Side-chain changes in a minibinder against a ricin B lectin domain

A tyrosine in a strand near the C-terminus marked the site studied on the target, a ricin B lectin domain-containing protein from Hydnomerulius pinastri MD-312. All structures and binding outcomes here were computed, and none was measured experimentally.

Target sequence: MSVTIPTGTYLIKNANDGSYMTVANTGGAGIAVTLDYGTNTSGEIWNVTPTANGGYTIQNYGNGYFLTPSGTGVTTEDANHTWLIPTNSQIVYTFSIQDASSVANGLGMDSQTTGTPVLYEALSNNDNRQCWYFLAKEPVGA

Starting minibinder, 67 residues: MKKTKAIYVGDVSDLNFKYSKKVVEKVIKKYKLKSDVVLFFSADDDGNAYLNIIYDDDIEFDDFEVN

Folding the sequences together gives this model.
């Protein structure tokens, strides 16, 4: 049996502490992506869409911008960015979020909790801070 | 023909790697799910979590107990 990510809208929940990827500011591009506990807002919902090359774009439902590496963090930007979302054999039923253009790098949580930026960092084995649940969810007001 | 079933698996706030492993193993065992099924989690607006199953077989689902 396999665990997959069908095209759809998702909460992206960190396996370490159960916090969600979100954008707190609905303004323009360049806003940092952070982790917070569920607020039932459109800023915590992400469109996940396959690309032609086996990767995915991850677009914020609330602001319409794409998840993109930015230094040691991630922002939402006007131009799309491709991620790989492989299953994690060590933390079952979770996924890594890996930069398709730099496969040694991906996303993890900081050691802090609410308001903490999502980190763009080197991927390692057995790090549940770098493991994510993708929970299918209908958008708010849909 | 592919079919889809969503099984209530508890409060989304309780979903972590230890719990998700336990509940998936329990569902697989109860319904004797084969290696060709597809599994994914979902959540609703009320904070309920579901394990979704995409399958071809004739499976009889009943009330599932999470505990």
């Amino acid at each position: 049996m396999s665990v997959t990510i069908p095209t759809g809208t998702y909460l992206i929940k960190n396996a370490n502490d159960g916090s969600y990827m979100t954008v707190a500011n609905t303004g323009g591009a360049g806003i940092a992506v952070t982790l917070d506990y569920g607020t039932n807002t459109s800023g915590e919902i992400w469109n996940v869409t396959p690309t032609a090359n086996g990767g995915y774009t991850i677009q914020n439902y609330g602001n319409g911008y794409f998840l993109t590496p930015s230094g040691t963090g991630v922002t939402t930007e006007d131009a799309n960015h491709t991620w790989l979302i492989p299953t994690n054999s060590q933390i079952v039923y979770t996924f890594s979020i890996q930069d398709a253009s730099s496969v040694a790098n991906g996303l993890g949580m900081d050691s802090q909790t609410t308001g903490t930026p999502v980190l763009y960092e080197a991927l390692s084995n057995n790090d549940n801070r770098q493991c994510w649940y993708f929970l299918a969810k209908e958008p708010v007001g849909a | 023909m592919k079919k889809t079933k969503a099984i209530y698996v508890g409060d989304v706030s309780d979903l972590n790697f230890k719990y998700s492993k336990k509940v998936v193993e329990k569902v697989i065992k109860k319904y004797k799910l084969k290696s060709d099924v597809v599994l994914f989690f979902s959540a609703d607006d009320d904070g309920n979590a579901y394990l979704n199953i995409i399958y071809d077989d004739d499976i009889e689902f009943d009330d599932f107990e999470v505990n």

In the starting model, that tyrosine, target Tyr133, formed hydrogen bonds with binder Ser20 and the backbone of binder Asn16 and Phe17. The binder's first helix lay against the target loop bearing Ile91, Val92 and Tyr93. Its second strand made backbone hydrogen bonds to target Ser2 and Ala136 and covered target Leu135. This design served as the current lead until a mutant surpassed it.

S20Q, in the first helix, caused a large predicted loss. Serine had rested against target Tyr133 and hydrogen-bonded to it, whereas the mutant could not be placed reliably. Glutamine can also form hydrogen bonds, but was probably too long for the space.

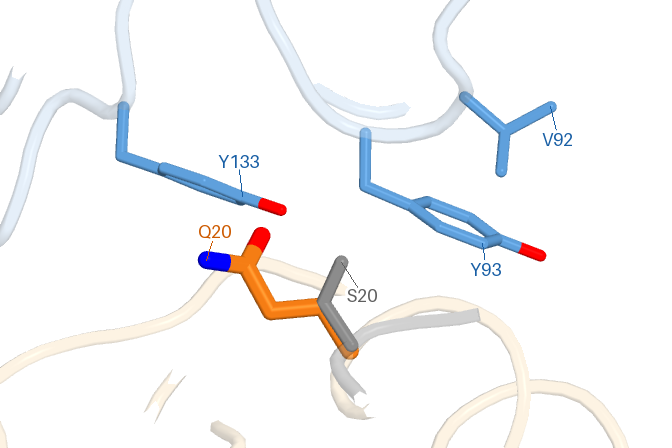
S20Q overlaid on the earlier pose, with the old side chain in gray, the new one in orange and target Val92, Tyr93 and Tyr133 in blue. Dashes in these pictures mark polar contacts in a single prediction; the discussion ignores those that don't recur across predictions.

Combining S35A in a loop with A43D in the second strand also gave a large predicted loss, with no dependable binding mode. Binder Ser35 and Ala43 had made backbone hydrogen bonds to target Met1 and Ala136, respectively, and Ala43 had touched target Leu135. A charge beside that leucine was a plausible cause, although the changes were not separated.

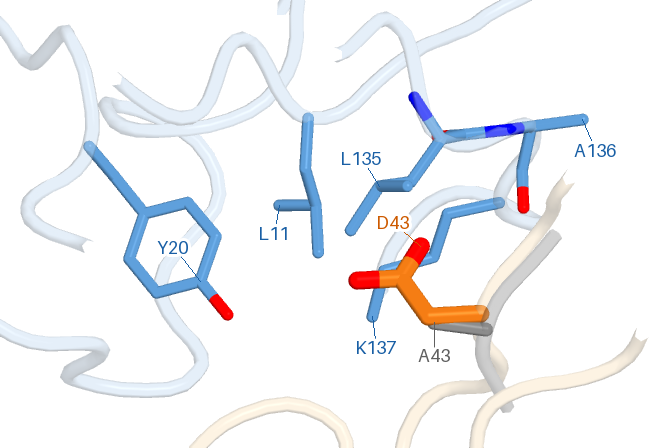
A43D overlaid on the earlier pose, near target Leu11, Leu135, Ala136 and Lys137.

The loop change L33M produced a predicted loss. Leucine had only grazed target Met1, yet the mutant's placement became uncertain. So marginal a contact did not explain the result.

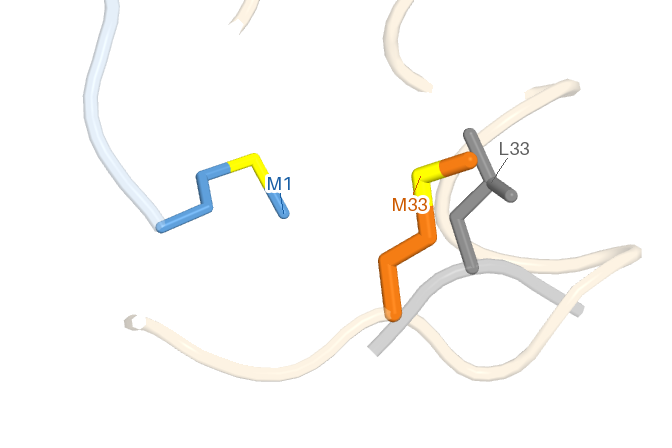
L33M beside target Met1.

V38F and F41L, both in the second strand, together led to a predicted loss. Binder Val38 had contacted target Thr4, and binder Phe41 had covered target Leu135 while pairing with the backbone of target Ala136. No reliable complex emerged, perhaps through crowding at position 38, poorer filling at 41, or both.

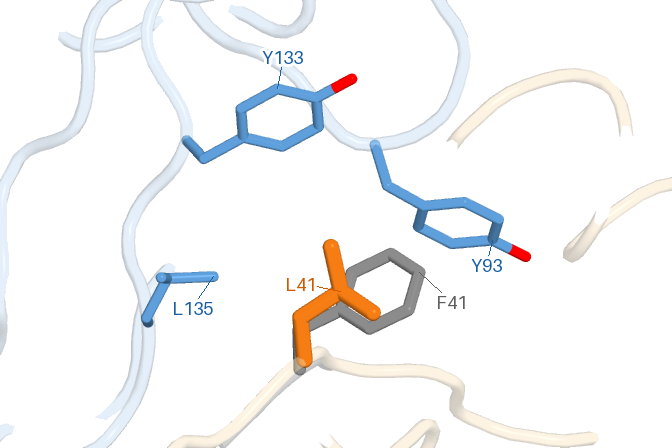
F41L with target Tyr93, Tyr133 and Leu135.

V38T yielded a predicted gain and entered the current lead. Threonine lay against target Thr4 just as valine had, so the contact alone gave no explanation. It has valine's branched, strand-favoring shape, and its hydroxyl may have better suited a polar neighbor.

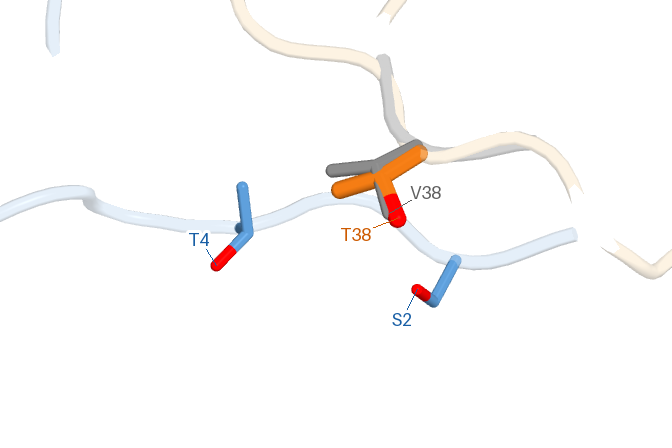
V38T beside target Ser2 and Thr4.

At the adjacent strand position, L39R brought a large predicted loss. Leucine had nestled against target Met1, with backbone hydrogen bonds to target Ser2 and Thr4. The arginine mutant had no well-defined placement, suggesting that a long, charged side chain fitted this nonpolar contact poorly.

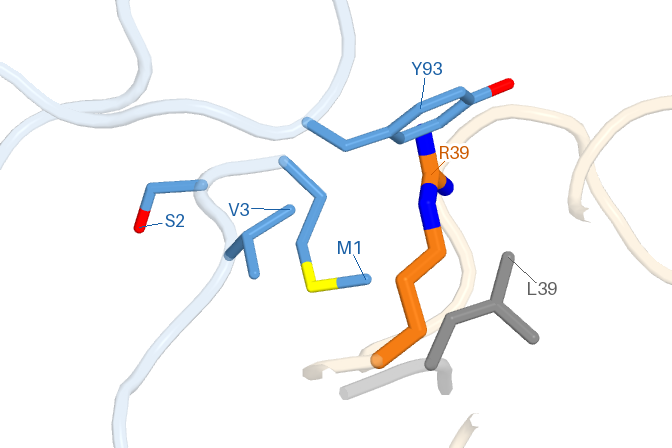
L39R with target Met1, Ser2, Val3 and Tyr93.

The helix change K21W left predicted binding about the same and was not kept. Lysine had touched target Val92, and tryptophan reached target Tyr93 as well. Packing was lost between binder Phe17 and target Asn128 and between binder Ser20 and target Tyr133, possibly offsetting the addition.

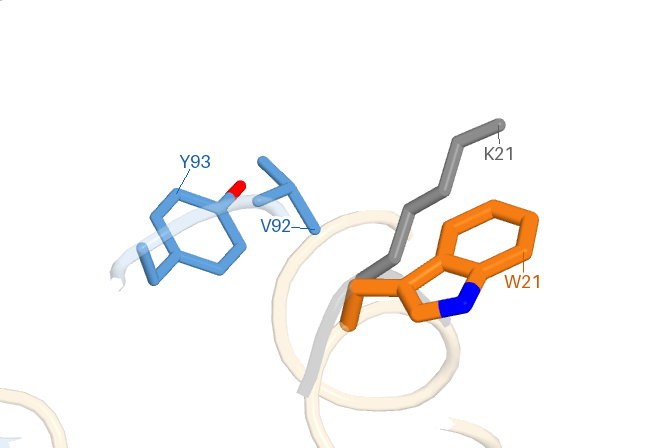
K21W beside target Val92 and Tyr93.

F17P, at the start of the helix, gave a large predicted gain and joined V38T in the current lead. Phenylalanine had contacted target Ile91 and Asn128, with a backbone hydrogen bond to target Tyr133. Proline kept only Ile91 of these and added target Ala15, while binder Phe41 came against Tyr133. Proline often suits the first turn of a helix, and its compact, rigid ring may have let the binder settle closer.

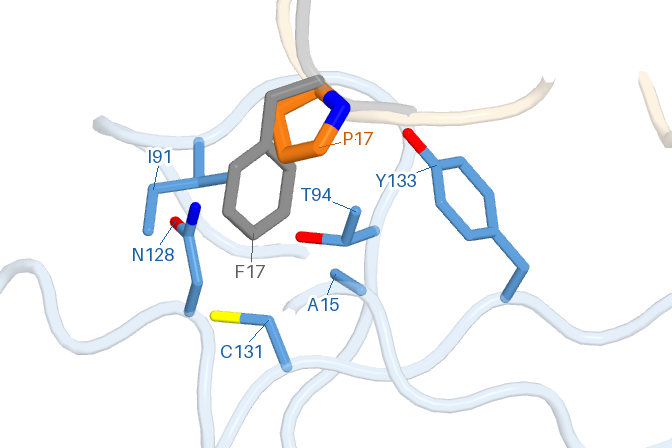
F17P among target Ala15, Ile91, Asn128 and Tyr133.

Further along the helix, V24K resulted in a large predicted loss. Valine had sat against target Tyr93, and with lysine the binder's position was unresolved. The change probably forced a charge into a compact hydrophobic contact.

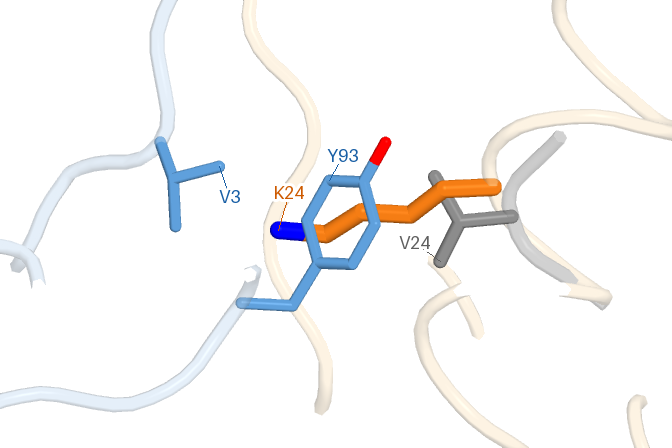
V24K overlaid on the earlier pose, with target Val3 and Tyr93.

For F41E, the predicted loss was also large. The phenylalanine had spanned target Tyr133 and Leu135 from the second strand, and no trustworthy complex was obtained without it. A carboxylate was presumably a poor substitute for a ring on this nonpolar surface.

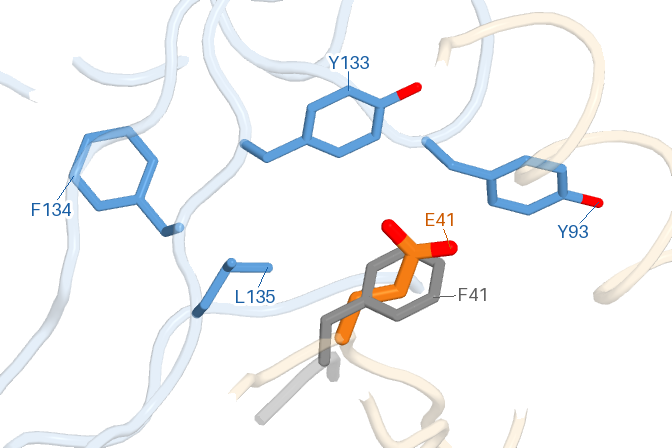
F41E overlaid on the earlier pose, with target Tyr93, Tyr133, Phe134 and Leu135.

E25Q made no appreciable difference to the prediction and was set aside. Both side chains merely brushed target Tyr93 from the helix, so the charge appeared to matter little. New contacts elsewhere, including binder Phe41 with target Val3, brought no net benefit.

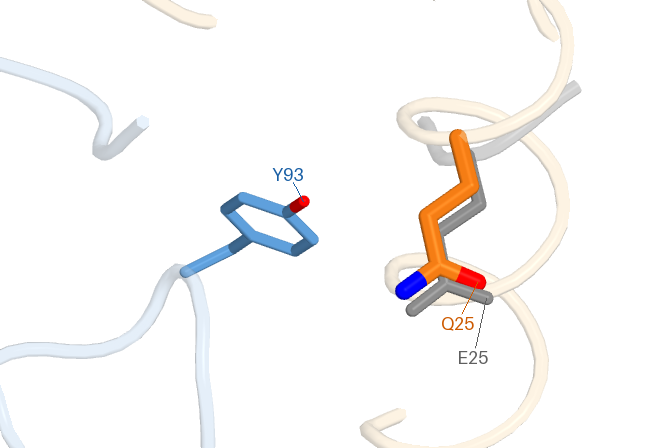
E25Q beside target Tyr93.

With L33T came a large predicted loss. Leucine's faint contact with target Met1 gave way to no consistent contact, although binder Val24 and Phe41 both reached target Val3. The interface did not account for the size of the loss; leucine may have supported the binder's own loop.

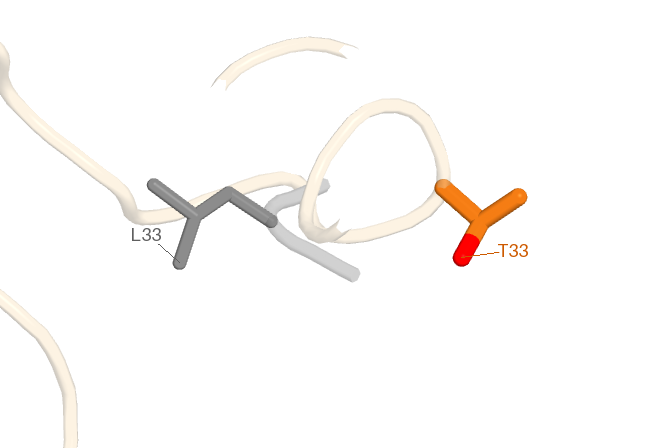
L33T, with the earlier binder overlaid on the new pose and no target residue near enough to draw.

A43G likewise incurred a large predicted loss. Glycine preserved the backbone hydrogen bond to target Ala136 but gave up alanine's contact with target Leu135, which binder Val12 now touched. Removing the methyl group probably both reduced hydrophobic contact and loosened the strand.

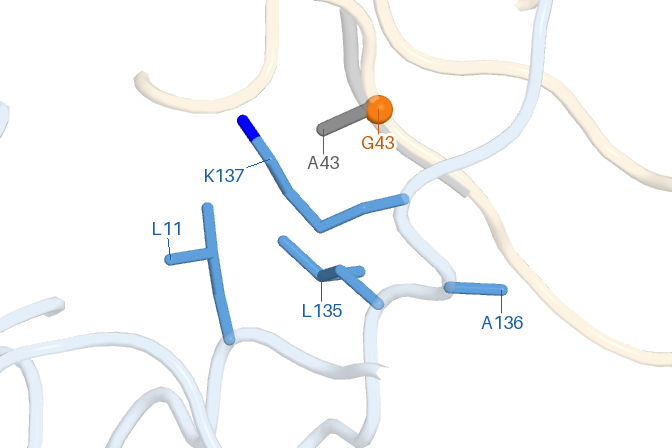
A43G with target Leu11, Leu135, Ala136 and Lys137.

The helix mutant I28T showed a predicted loss. Threonine still met target Met1, but binder Phe41 parted from target Tyr133. New contacts, including a hydrogen bond from binder Thr38 to target Ser2, did not compensate. The larger, nonpolar isoleucine seemed the better partner for methionine.

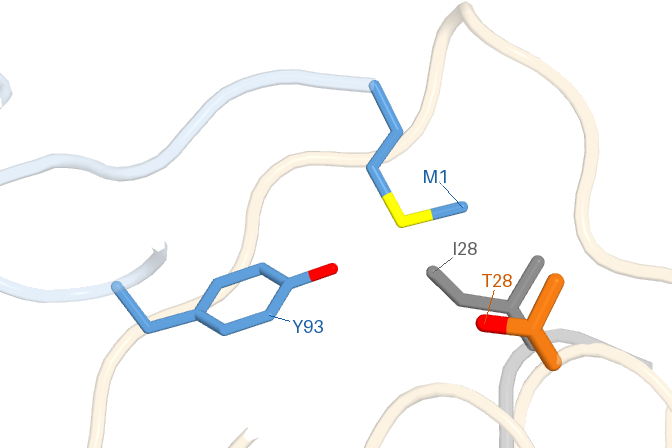
I28T with target Met1 and Tyr93.

Pairing the loop changes L33M and D45N was about neutral in the prediction, and neither was retained. Methionine, like leucine, only skimmed target Met1, while asparagine replaced the salt bridge to target Lys137 with a hydrogen bond. The charge pair thus appeared dispensable here. Because L33M alone had harmed an earlier lead, either its effect depended on the background or D45N offset it.

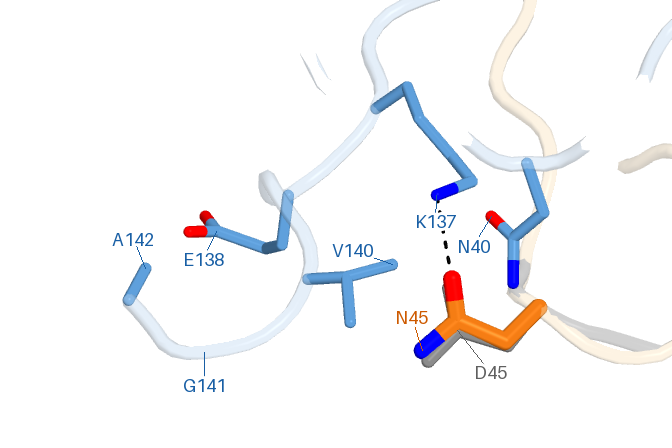
D45N near target Asn40, Lys137, Glu138 and Val140.

S42A and A43I, neighbors in the second strand, together delivered a predicted gain, and both passed into the current lead. Binder Ala42 touched target Ala136 as serine had. Binder Ile43 kept the backbone bond to Ala136 and the contact with target Leu135, and extended to target Leu11 and Lys137. Among other shifts, binder Glu25 and Leu33 closed against target Tyr93 and Met1, respectively, while binder Thr38 left target Thr4. Fuller hydrophobic coverage by isoleucine was a reasonable explanation, but neither change was tested alone.

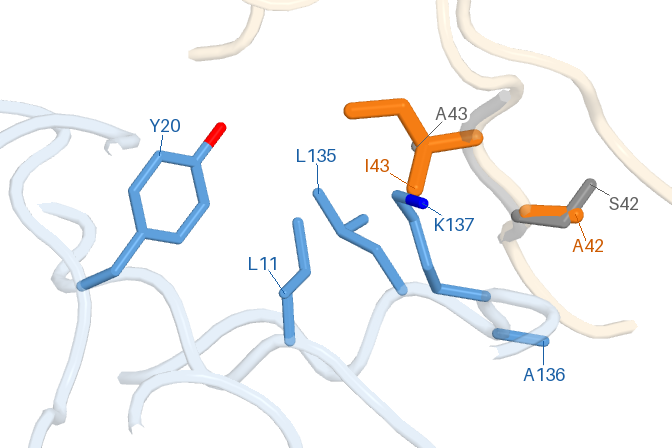
S42A and A43I with target Leu11, Tyr20, Leu135, Ala136 and Lys137.

F41I led to a large predicted loss. Phenylalanine had by then bridged target Val3, Tyr133 and Leu135, and the mutant could not be positioned with confidence. Hydrophobicity alone seemed insufficient without the reach and flat face of the ring.

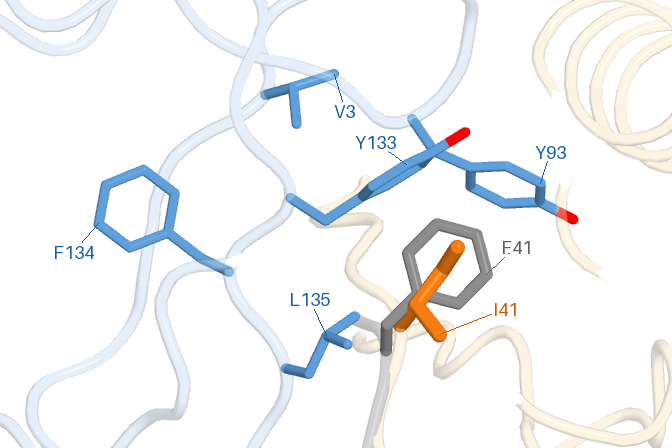
F41I among target Val3, Tyr93, Tyr133 and Leu135.

Back at the start of the helix, P17N registered a predicted loss. Asparagine kept the contact with target Ile91 and hydrogen-bonded to the backbone of target Val92, but no longer reached target Ala15. Binder Asn16 and Ser20 also lost their hydrogen bonds to target Tyr133, consistent with proline having held this segment in position.

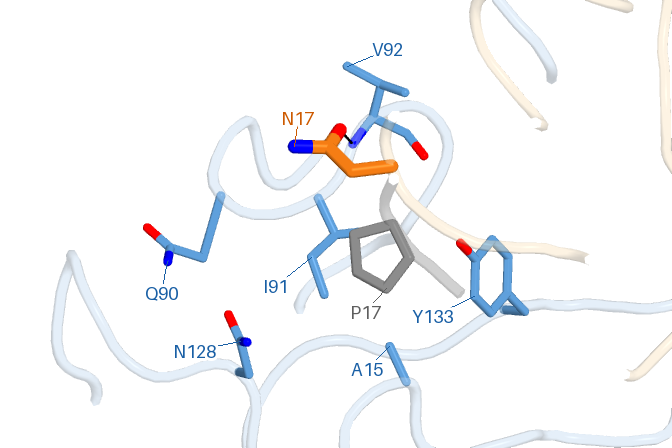
P17N among target Ala15, Ile91, Val92 and Tyr133.

Shortening a strand side chain with L39V gave a predicted loss. Valine still touched target Met1 and Val3, and backbone pairing extended to target Ser2. However, packing lapsed between binder Glu25 and target Tyr93 and between binder Phe41 and target Val3, suggesting a shift that cost more than the added hydrogen bonds returned.

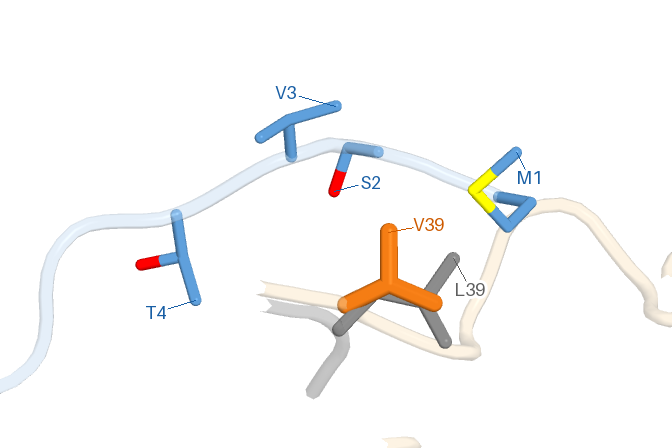
L39V with target Met1, Ser2, Val3 and Thr4.

The best design overall carried F17P, V38T, S42A and A43I. It showed a large predicted gain over the start, and its interface was modelled with confidence.

Final sequence: MKKTKAIYVGDVSDLNPKYSKKVVEKVIKKYKLKSDVTLFFAIDDDGNAYLNIIYDDDIEFDDFEVN

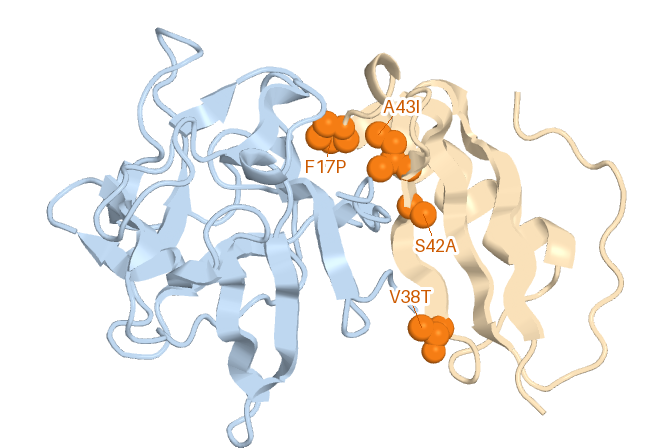
The final complex, with the target in pale blue, the binder in pale orange and side chains that differ from the start as orange spheres.

Taken together, the predictions favored a binder strand that paired with the backbone at target Thr4 and Ala136 and covered the nonpolar surface alongside. The preferred binder residues were Leu39 against target Met1 and Val3, aromatic Phe41 across target Val3, Tyr133 and Leu135, and a hydrophobic side chain at 43, best as isoleucine accompanied by Ala42. Threonine was preferred to valine at 38. In the helix, they favored rigid Pro17 beside target Ala15 and Ile91, small Ser20 bonded to target Tyr133, and nonpolar Val24 and Ile28 against target Tyr93 and Met1, respectively. Binder positions 21, 25 and 45 appeared more tolerant. The predictions argued against charges at 24, 39, 41 and probably 43, a longer side chain at 20, asparagine at 17, glycine at 43, smaller replacements at 28, 33 and 39, and removal of the ring at 41.